User: The target is a resolvase/invertase-type recombinase catalytic domain-containing protein from Anayavirus.

Target sequence: MSEAVIELKADRQHGLTTALLDVALANARRGDLVVFWSPSSRESAEAFRMSRQLLDRQVVRVCAANGNQYVDYGSGGRVQFVWGRSREDVLCDTRTCGAAVYVFDDDHGSGAHIVRRNAMRDTRERARYF

Starting minibinder: SAEDLVRDAQRLALRLPRFTVTLKPPDPAEVVRLLRAQPGVTPILEPDGRINVYFDREEVRRAQ

Predicted complex (target, then binder):
Amino acid sequence: MSEAVIELKADRQHGLTTALLDVALANARRGDLVVFWSPSSRESAEAFRMSRQLLDRQVVRVCAANGNQYVDYGSGGRVQFVWGRSREDVLCDTRTCGAAVYVFDDDHGSGAHIVRRNAMRDTRERARYF
Amino acid sequence: SAEDLVRDAQRLALRLPRFTVTLKPPDPAEVVRLLRAQPGVTPILEPDGRINVYFDREEVRRAQ
Repeated sequence: MSEAVIELKADRQHGLTTALLDVALANARRGDLVVFWSPSSRESAEAFRMSRQLLDRQVVRVCAANGNQYVDYGSGGRVQFVWGRSREDVLCDTRTCGAAVYVFDDDHGSGAHIVRRNAMRDTRERARYF
Repeated sequence: SAEDLVRDAQRLALRLPRFTVTLKPPDPAEVVRLLRAQPGVTPILEPDGRINVYFDREEVRRAQ
């Protein structure tokens, strides 16, 4: 399985989380399953709250339950908000390993990054677990 | 896909005042080709296959 990574150097940049959320939501709008990762539950709840300012009419469901926050698009795409596990665990866990796009927010200055899981160019045969 | 990667990078460019993006794609030549076709985007391909991307935000906005 091939993956592509986008790494960002944006130290002391206001609006980084908003920019990352915009990318996550755009991918879900196109039909992808997306994970948005935050370092802690508080930061995840903040990211979810911030996402509400970026939603549009294509959103068909918003779940705000503690521990299970997500946004669903009419396309079938979703942004699932998760937290507190290592980045590697998120990529391997059966609940989250089926996403096509992983957006990792910054963790105390370590830098944000986005992982896209596309098998070579044209296949996503390992992207499902729902 | 390479197109999805480029699209993500462009969205970031429109919102962040200053940043550099490093891409680690499985097919660097294809991604470089797509990036060179975009106004305001300058890809620099490294020997190890990484691509450092620089954006001229004003030009990117004008092209949108």

Every structure and binding outcome discussed here is computed rather than measured.

Binder Lys24, on the first strand, pairs its backbone with target Val5, rests against Val5 and Glu7, and forms a salt bridge with Glu7. Does Lys24→Arg impair predicted binding?

Advisor: No; predicted binding is left intact. Arginine keeps the backbone pairing, the packing on target Val5 and the salt bridge, though it no longer lies against Glu7. Either positive side chain seems to serve. The starting design remains the incumbent, the best so far, on which the next candidate is built.

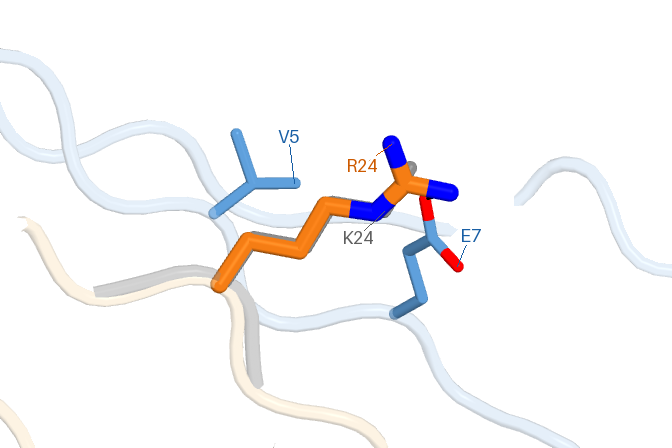
Binder Lys24→Arg beside target Val5 and Glu7, with the old side chain gray, the new one orange and target residues blue. These views use one predicted model apiece and draw its polar contacts as dashes; the description keeps to bonds found in a majority of the models.

User: On the same strand, binder Thr22 makes a backbone hydrogen bond with target Glu7. Is modelled binding lower or higher after Thr22→Ile?

Advisor: Neither; it is essentially the same. Isoleucine keeps that bond and adds packing against target Lys9, to no evident benefit. Both residues are beta-branched and suit a strand, so the backbone pairing is probably what matters. The incumbent stays.

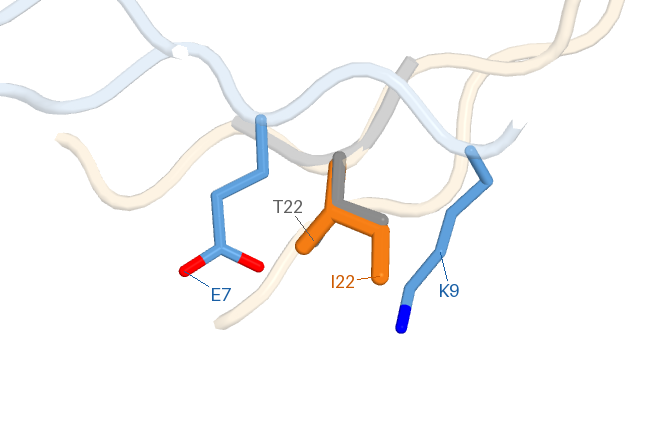
Binder Thr22→Ile with target Glu7 and Lys9.

User: Binder Leu12, in the first helix, sits against target Leu8, Ala19 and Val23. Does Leu12→Met do anything to binding at all?

Advisor: Yes, it weakens predicted binding. Methionine keeps those partners and reaches target Leu20, while binder Pro17 meets target His14. The added contacts do not explain the loss; perhaps the more flexible methionine costs more to hold in this hydrophobic patch. Leucine stays.

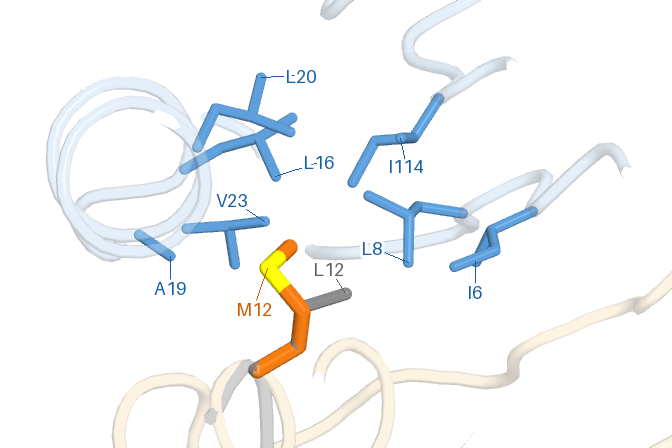
Binder Leu12→Met among target residues including Leu8, Ala19, Leu20 and Val23.

User: Binder Leu5, in the first helix, touches target Ala4, Ile6 and Arg116, and binder Lys24 engages target Val5 and Glu7. Might the Leu5→Ala + Lys24→Ser candidate be expected to bind more poorly?

Advisor: Yes, poorer binding is expected. Alanine only grazes target Ile6 and Arg116, serine retains just the backbone bond to Val5, and binder Leu12 loses target Leu8. Lost packing and the missing salt bridge could both contribute. Neither substitution is kept.

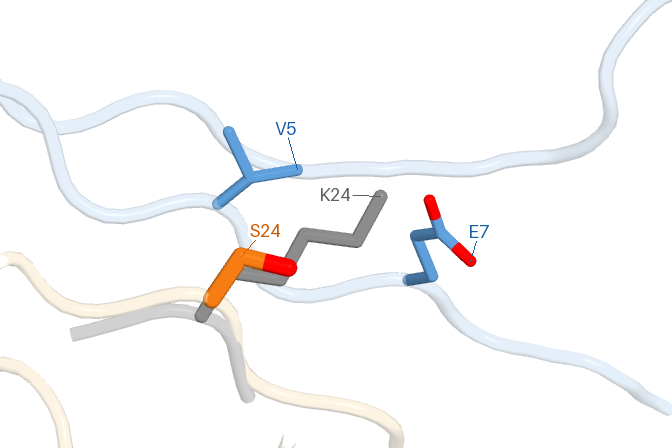
Binder Lys24→Ser with target Val5 and Glu7.

User: Binder Leu23 lies on target Ile6, next along the strand to binder Lys24 and its salt bridge to target Glu7. Does Leu23→Ile + Lys24→Arg make this a weaker binder?

Advisor: No, predicted binding is about unchanged. Isoleucine only brushes target Val5 and Ile6, while arginine preserves the backbone bond and salt bridge. Lighter packing at position 23 seems tolerable in this pairing, and the incumbent stands.

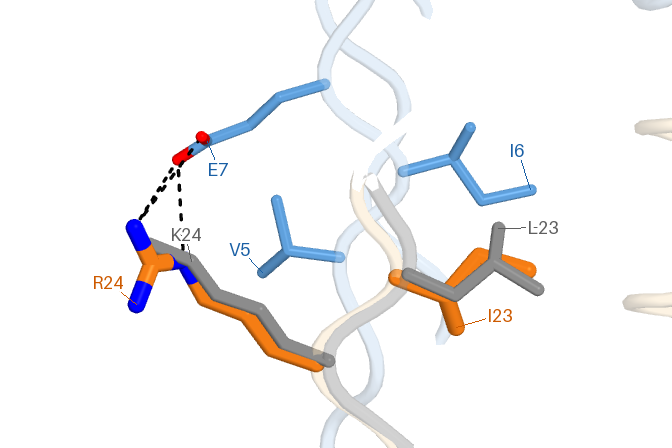
Binder Leu23→Ile + Lys24→Arg beside target Val5, Ile6 and Glu7.

User: Binder Pro17, in the loop after the first helix, scarcely reaches target Gln13. Does Pro17→Asn impair binding?

Advisor: No, it improves predicted binding. Asn17 makes a backbone hydrogen bond to target Gln13, and binder Leu16 gains packing on target Leu8. Replacing proline frees the backbone and restores its amide hydrogen, which may let the loop settle against the target. This candidate becomes the incumbent.

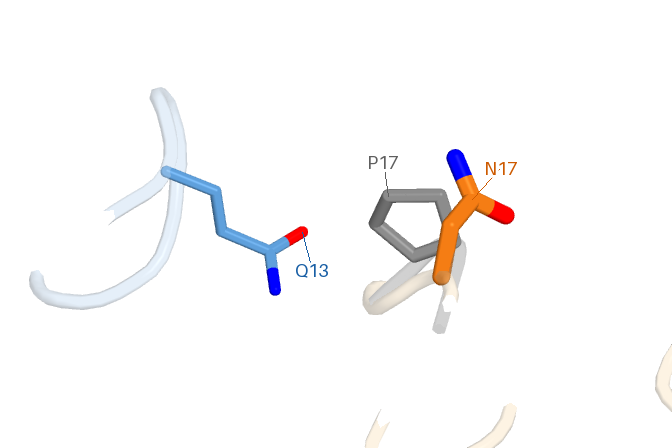
Binder Pro17→Asn with target Gln13.

User: Binder Leu16 ends the first helix and now touches target Leu8, Leu16 and Ala19. Binder Arg57, in the third helix, has no lasting target contact. Is binding lower or higher after Leu16→Ala + Arg57→Leu?

Advisor: Higher, by prediction, and both substitutions are carried forward. Alanine only skims target Leu16 and Ala19, and Leu57 finds no steady partner. Binder Arg18 and Val21 gain packing on target Leu8 and Ile6, respectively. Meanwhile binder Asp8 loses target Ile6, binder Phe19 loses target Leu8, and binder Arg15 loses its salt bridge to target Asp22. A smaller residue at 16 may let the interface resettle, but neither substitution can be credited alone.

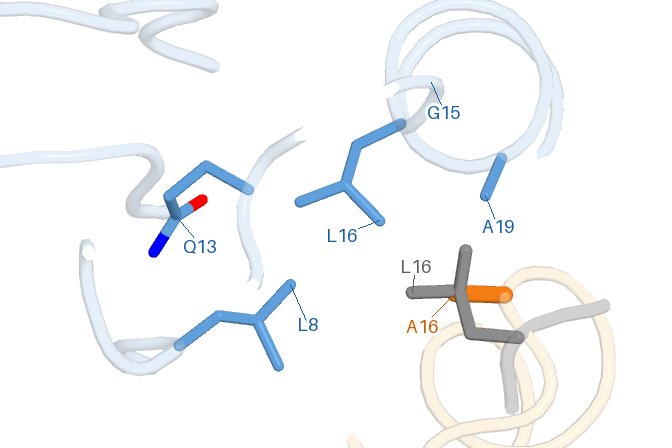
Binder Leu16→Ala near target residues including Leu8, Leu16 and Ala19.

User: Binder Arg11, in the first helix, forms a salt bridge with target Asp22 and lies on Val23 and Ala26, close to the target's like-charged Arg29 and Arg30. Does Arg11→Gln do anything to binding at all?

Advisor: Yes, it weakens modelled binding. Glutamine touches target Asp22, Val23 and Ala26 but cannot form the salt bridge. Binder Asp8 also loses its bridge to target Arg30, and binder Arg18 and Val21 lose their recent packing. In this background, those losses apparently outweigh gains such as the restored bridge from binder Arg15 to target Asp22. The incumbent stays.

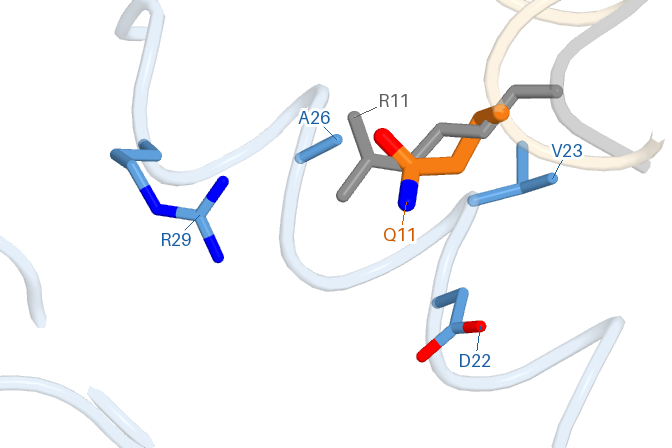
Binder Arg11→Gln with target Asp22, Val23, Ala26 and Arg29.

User: Binder Leu5 touches target Ala4 and Ile6, binder Ala9 touches that same Ile6, and binder Arg11 pairs with target Asp22. In the loop, binder Arg18 lies against target Leu8, Arg12 and Leu16, hydrogen-bonding to the Arg12 backbone. Might Leu5→Val + Ala9→Ile + Arg11→Trp + Arg18→Ala be expected to bind more poorly?

Advisor: No; predicted binding is similar. Tryptophan rests on target Asp22 and Ala26, while the other new side chains make only glancing contact. Binder Asp8 loses its bridge to target Arg30 but gains packing on Ile6 and Arg116. Gains and losses may cancel, and the incumbent is retained.

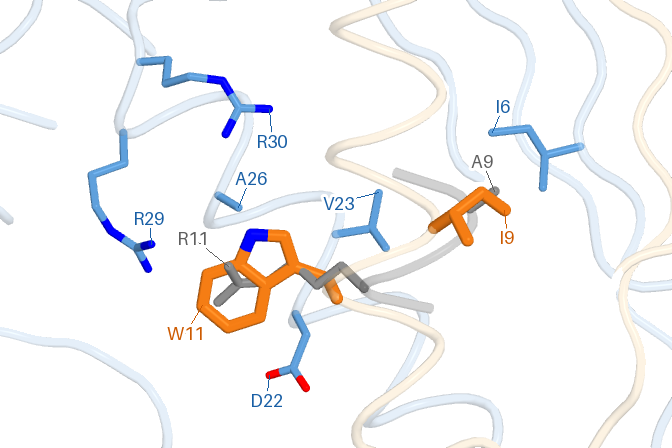
Binder Ala9→Ile + Arg11→Trp near target residues including Ile6, Asp22 and Ala26.

User: Binder Gln10, in the first helix, has no steady target partner. Binder Arg11 and Lys24 bridge to target Asp22 and Glu7, and binder Arg18 touches target Leu8, Arg12 and Leu16. Does Gln10→Val + Arg11→Gln + Arg18→Ala + Lys24→Arg make this a weaker binder?

Advisor: No, a stronger one in the predictions, and it becomes the incumbent. Gln11 hydrogen-bonds to the side chain and backbone of target Asp22 and touches Val23. Ala18 sits on target Leu8, Arg24 keeps the strand pairing and salt bridge, and Val10 has no steady contact. Since Arg11→Gln alone fares worse, its effect seems to depend on its companions; which substitution supplies the gain is unresolved.

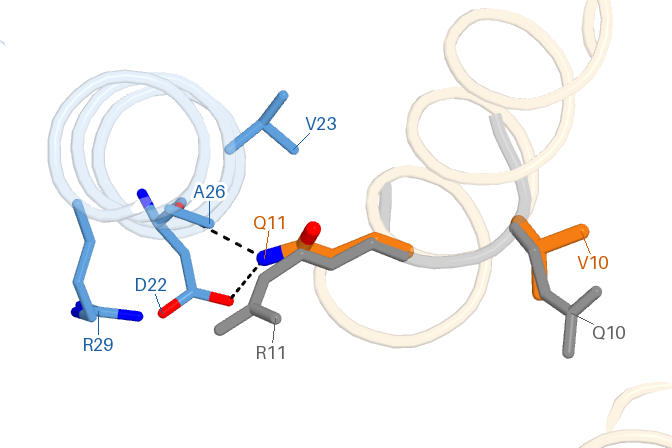
Binder Gln10→Val + Arg11→Gln with target Asp22, Val23, Ala26 and Arg29.

User: Binder Gln11 now bonds to target Asp22, and binder Val21, on the strand, rests on target Ile6. Does Gln11→Tyr + Val21→Lys impair binding?

Advisor: Yes, predicted binding is severely impaired. No reliable arrangement of the complex emerges, so the new contacts are unknown. Lysine may put a charge where hydrophobic packing is needed, and tyrosine may disrupt the bonds to target Asp22. Both are discarded.

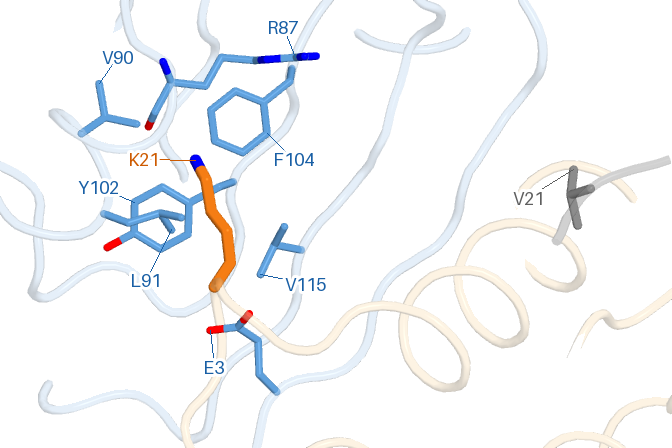
Binder Val21→Lys, laid onto the earlier design's pose, with target residues including Glu3, Val90, Leu91 and Phe104.

User: Binder Arg7, in the first helix, lies against target Arg30 despite their like charges. Is binding lower or higher after Arg7→Lys?

Advisor: Lower, as modelled. Lysine remains near target Arg30 without packing against it, and binder Arg50 comes close to the like-charged target Lys9. Arginine's flat guanidinium group can stack on another, so lysine may keep the repulsion while losing the compensation. Arg7 stays.

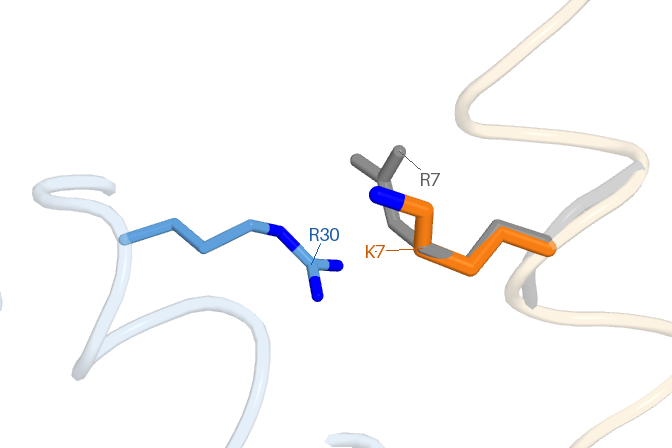
Binder Arg7→Lys with target Arg30.

User: Binder Leu12 now nestles against target Ala19, Leu20 and Val23. Does Leu12→Tyr do anything to binding at all?

Advisor: Yes, it weakens computed binding. Tyrosine touches target Leu8, Leu16, Ala19 and Leu20 but leaves Val23, and binder Val21 gains target Leu8. As with methionine, reaching further does not help, suggesting that leucine's compact shape suits this patch. It stays.

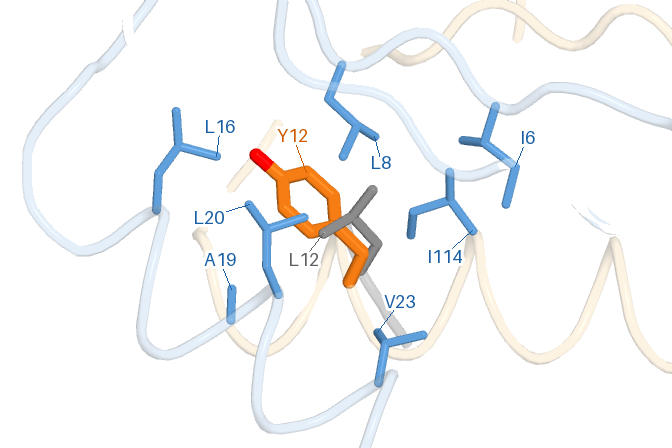
Binder Leu12→Tyr among target residues including Leu8, Leu16, Ala19, Leu20 and Val23.

User: Returning to binder Arg7 and its contact with target Arg30, might the Arg7→Trp candidate be expected to bind more poorly?

Advisor: Yes, much poorer binding is expected. Tryptophan lies on target Ala26 instead, and binder Gln11 loses its hydrogen bonds to target Asp22 and its packing on Val23. The bulky ring probably disturbs this neighbor a helical turn away. The incumbent holds.

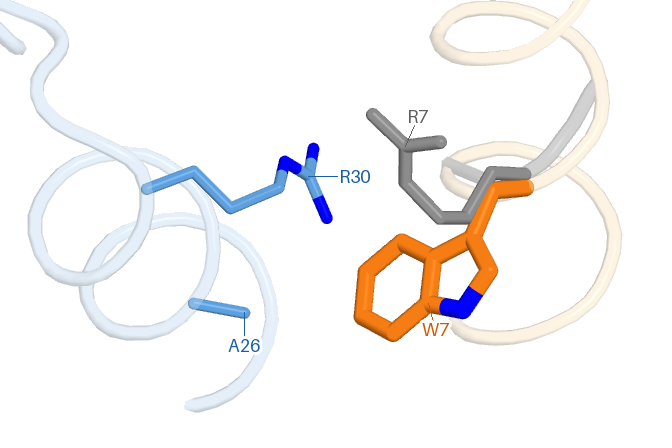
Binder Arg7→Trp with target Ala26 and Arg30.

User: In the binder's helix, Leu12 covers target Ala19, Leu20 and Val23, while binder Arg15 touches target Ala19 and Asp22. On its strand, Leu23 meets target Ile6, while binder Arg24 holds target Val5 and Glu7. Does Leu12→Gly + Arg15→Asn + Leu23→Pro + Arg24→Gln make this a weaker binder?

Advisor: Yes, far weaker by prediction, and it is dropped. The binder cannot be placed with confidence. Glycine removes a hydrophobic side chain and loosens helices, proline disrupts strands, and the other substitutions remove positive charges near acidic target residues. Any of these could contribute.

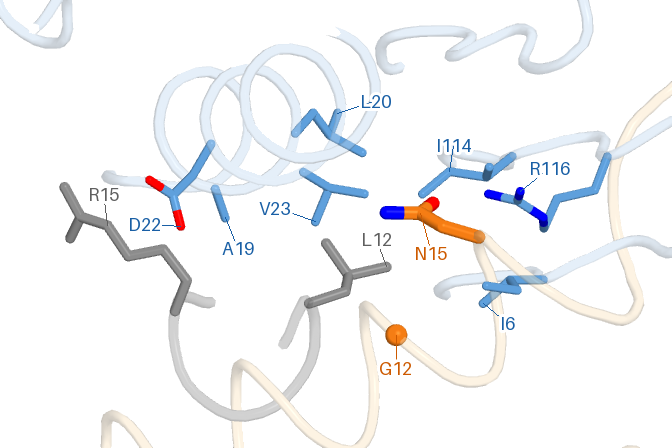
Binder Leu12→Gly + Arg15→Asn, laid onto the earlier design's pose, with target residues including Ala19, Leu20, Asp22 and Val23.

User: Binder Asp8, in the first helix, bridges to target Arg30 and Arg116, hydrogen-bonds to Asn27 and touches Val23. Binder Arg7, Val21 and Arg24 meet target Arg30, Ile6 and Glu7, respectively. Does Arg7→Tyr + Asp8→Glu + Val21→Thr + Arg24→Lys impair binding?

Advisor: Yes, modelled binding is greatly impaired, and the placement is too uncertain to assign contacts. Losing binder Arg7 is costly in other candidates, glutamate may be too long for the polar network, and threonine makes a hydrophobic contact more polar. These effects cannot be separated, and the incumbent stays.

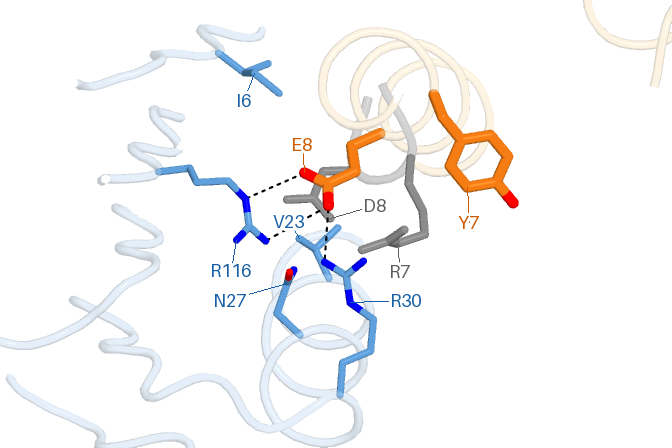
Binder Arg7→Tyr + Asp8→Glu with target Ile6, Val23, Asn27, Arg30 and Arg116.

User: Binder Arg7 carries a positive charge against target Arg30, whereas glutamine is neutral. Is binding lower or higher after Arg7→Gln?

Advisor: Lower, according to the prediction. Glutamine hardly reaches target Arg30, and binder Gln11 loses its hydrogen bond to the target Asp22 side chain. Arginine's packing seems worth more than relief from repulsion, so it stays.

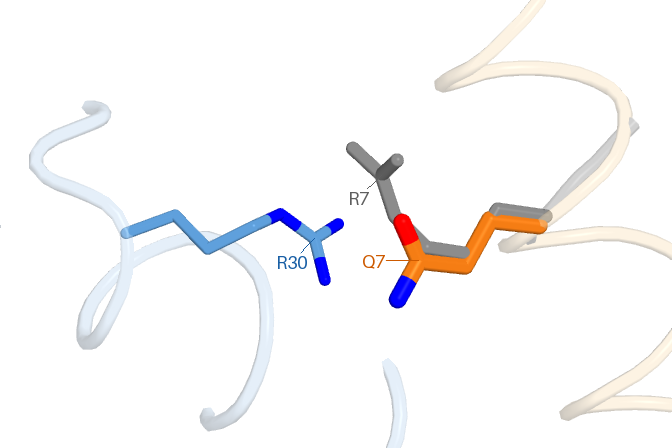
Binder Arg7→Gln with target Arg30.

User: Binder Gln11 hydrogen-bonds to target Asp22 and touches Val23. Does the reversal Gln11→Arg do anything to binding at all?

Advisor: Not really; it is predicted to be neutral. Arginine regains the salt bridge to target Asp22 and lies on Val23 and Ala26, near Arg29 and Arg30, while binder Leu12 loses target Leu20. Either way of engaging Asp22 seems adequate here, which argues against glutamine alone driving the earlier gain. The incumbent keeps Gln11.

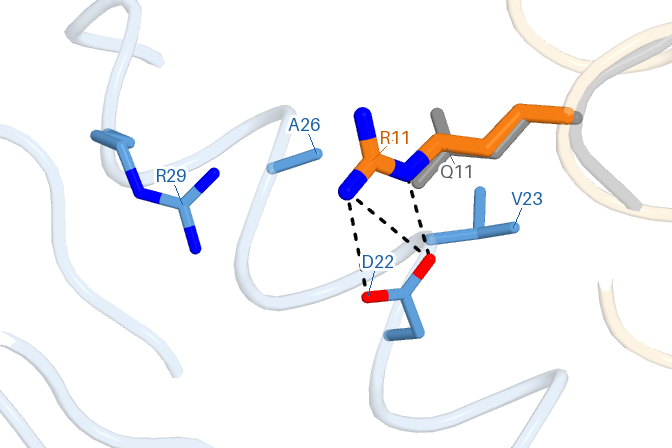
Binder Gln11→Arg with target Asp22, Val23, Ala26 and Arg29.

User: With binder Gln11 still against target Asp22 and Val23, might the Gln11→Pro candidate be expected to bind more poorly?

Advisor: Yes, far poorer binding is expected. Proline makes no lasting target contact, and binder Arg7 comes near the like-charged target Arg116. Besides giving up the hydrogen bonds, proline probably distorts the helix that carries much of the interface. It is not kept.

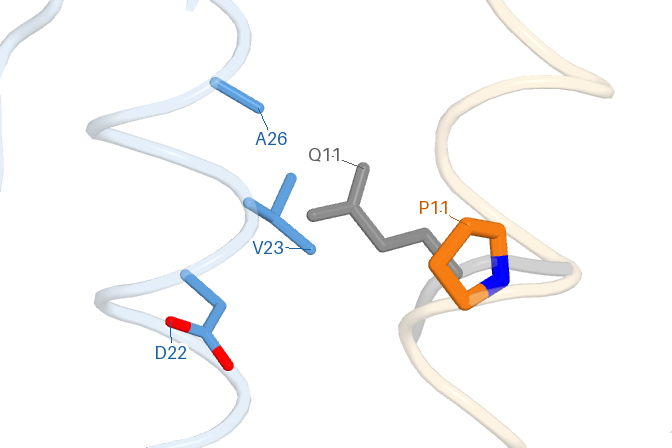
Binder Gln11→Pro with target Asp22, Val23 and Ala26.

User: Which design is best overall, and what does this target want from a binder?

Advisor: The best is the incumbent: SAEDLVRDAVQLALRANAFTVTLRPPDPAEVVRLLRAQPGVTPILEPDGRINVYFDLEEVRRAQ

It carries Gln10→Val + Arg11→Gln + Leu16→Ala + Pro17→Asn + Arg18→Ala + Lys24→Arg + Arg57→Leu. It is predicted to bind far better than the starting design, with a confidently modelled interface.

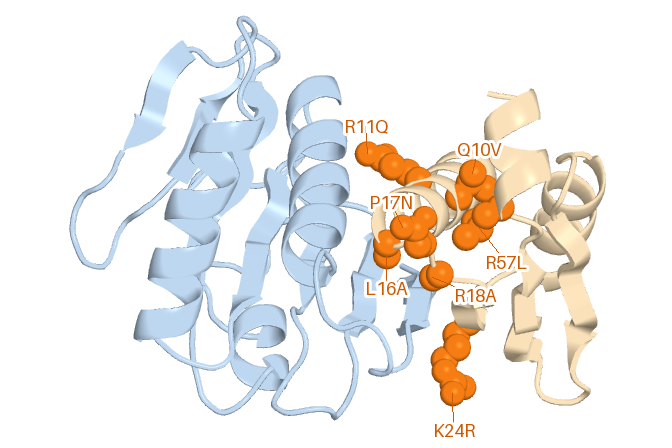
The whole final complex, with the target pale blue, the binder pale orange and side chains that differ from the start as orange spheres.

The predictions favor a binder helix lying along the target helix from Ala19 to Arg30, beside a binder strand paired with target Val5 and Glu7. On the binder helix, single substitutions support arginine at 7 against target Arg30 and leucine at 12 in the hydrophobic patch. Position 11 suits a hydrogen-bond donor for target Asp22: arginine or, depending on its companions, glutamine. Binder Asp4 bridges to target Arg116, binder Asp8 to target Arg30 and Arg116, and binder Leu5 and Arg15 add packing, though none of these is varied alone.

On the binder strand, the favored design keeps hydrophobic Val21 and Leu23 on target Ile6. Position 22 accepts threonine or isoleucine, and position 24 lysine or arginine opposite target Glu7. Around the connecting loop, asparagine is favored over proline at 17, while alanines at 16 and 18 have support only in combination with other substitutions.

The predictions disfavor lysine, glutamine and especially tryptophan at binder position 7, methionine or tyrosine at 12, and proline at 11. Combinations that put a polar residue at 21, pair glycine at 12 with proline at 23, or shorten both 5 and 24 also fare poorly.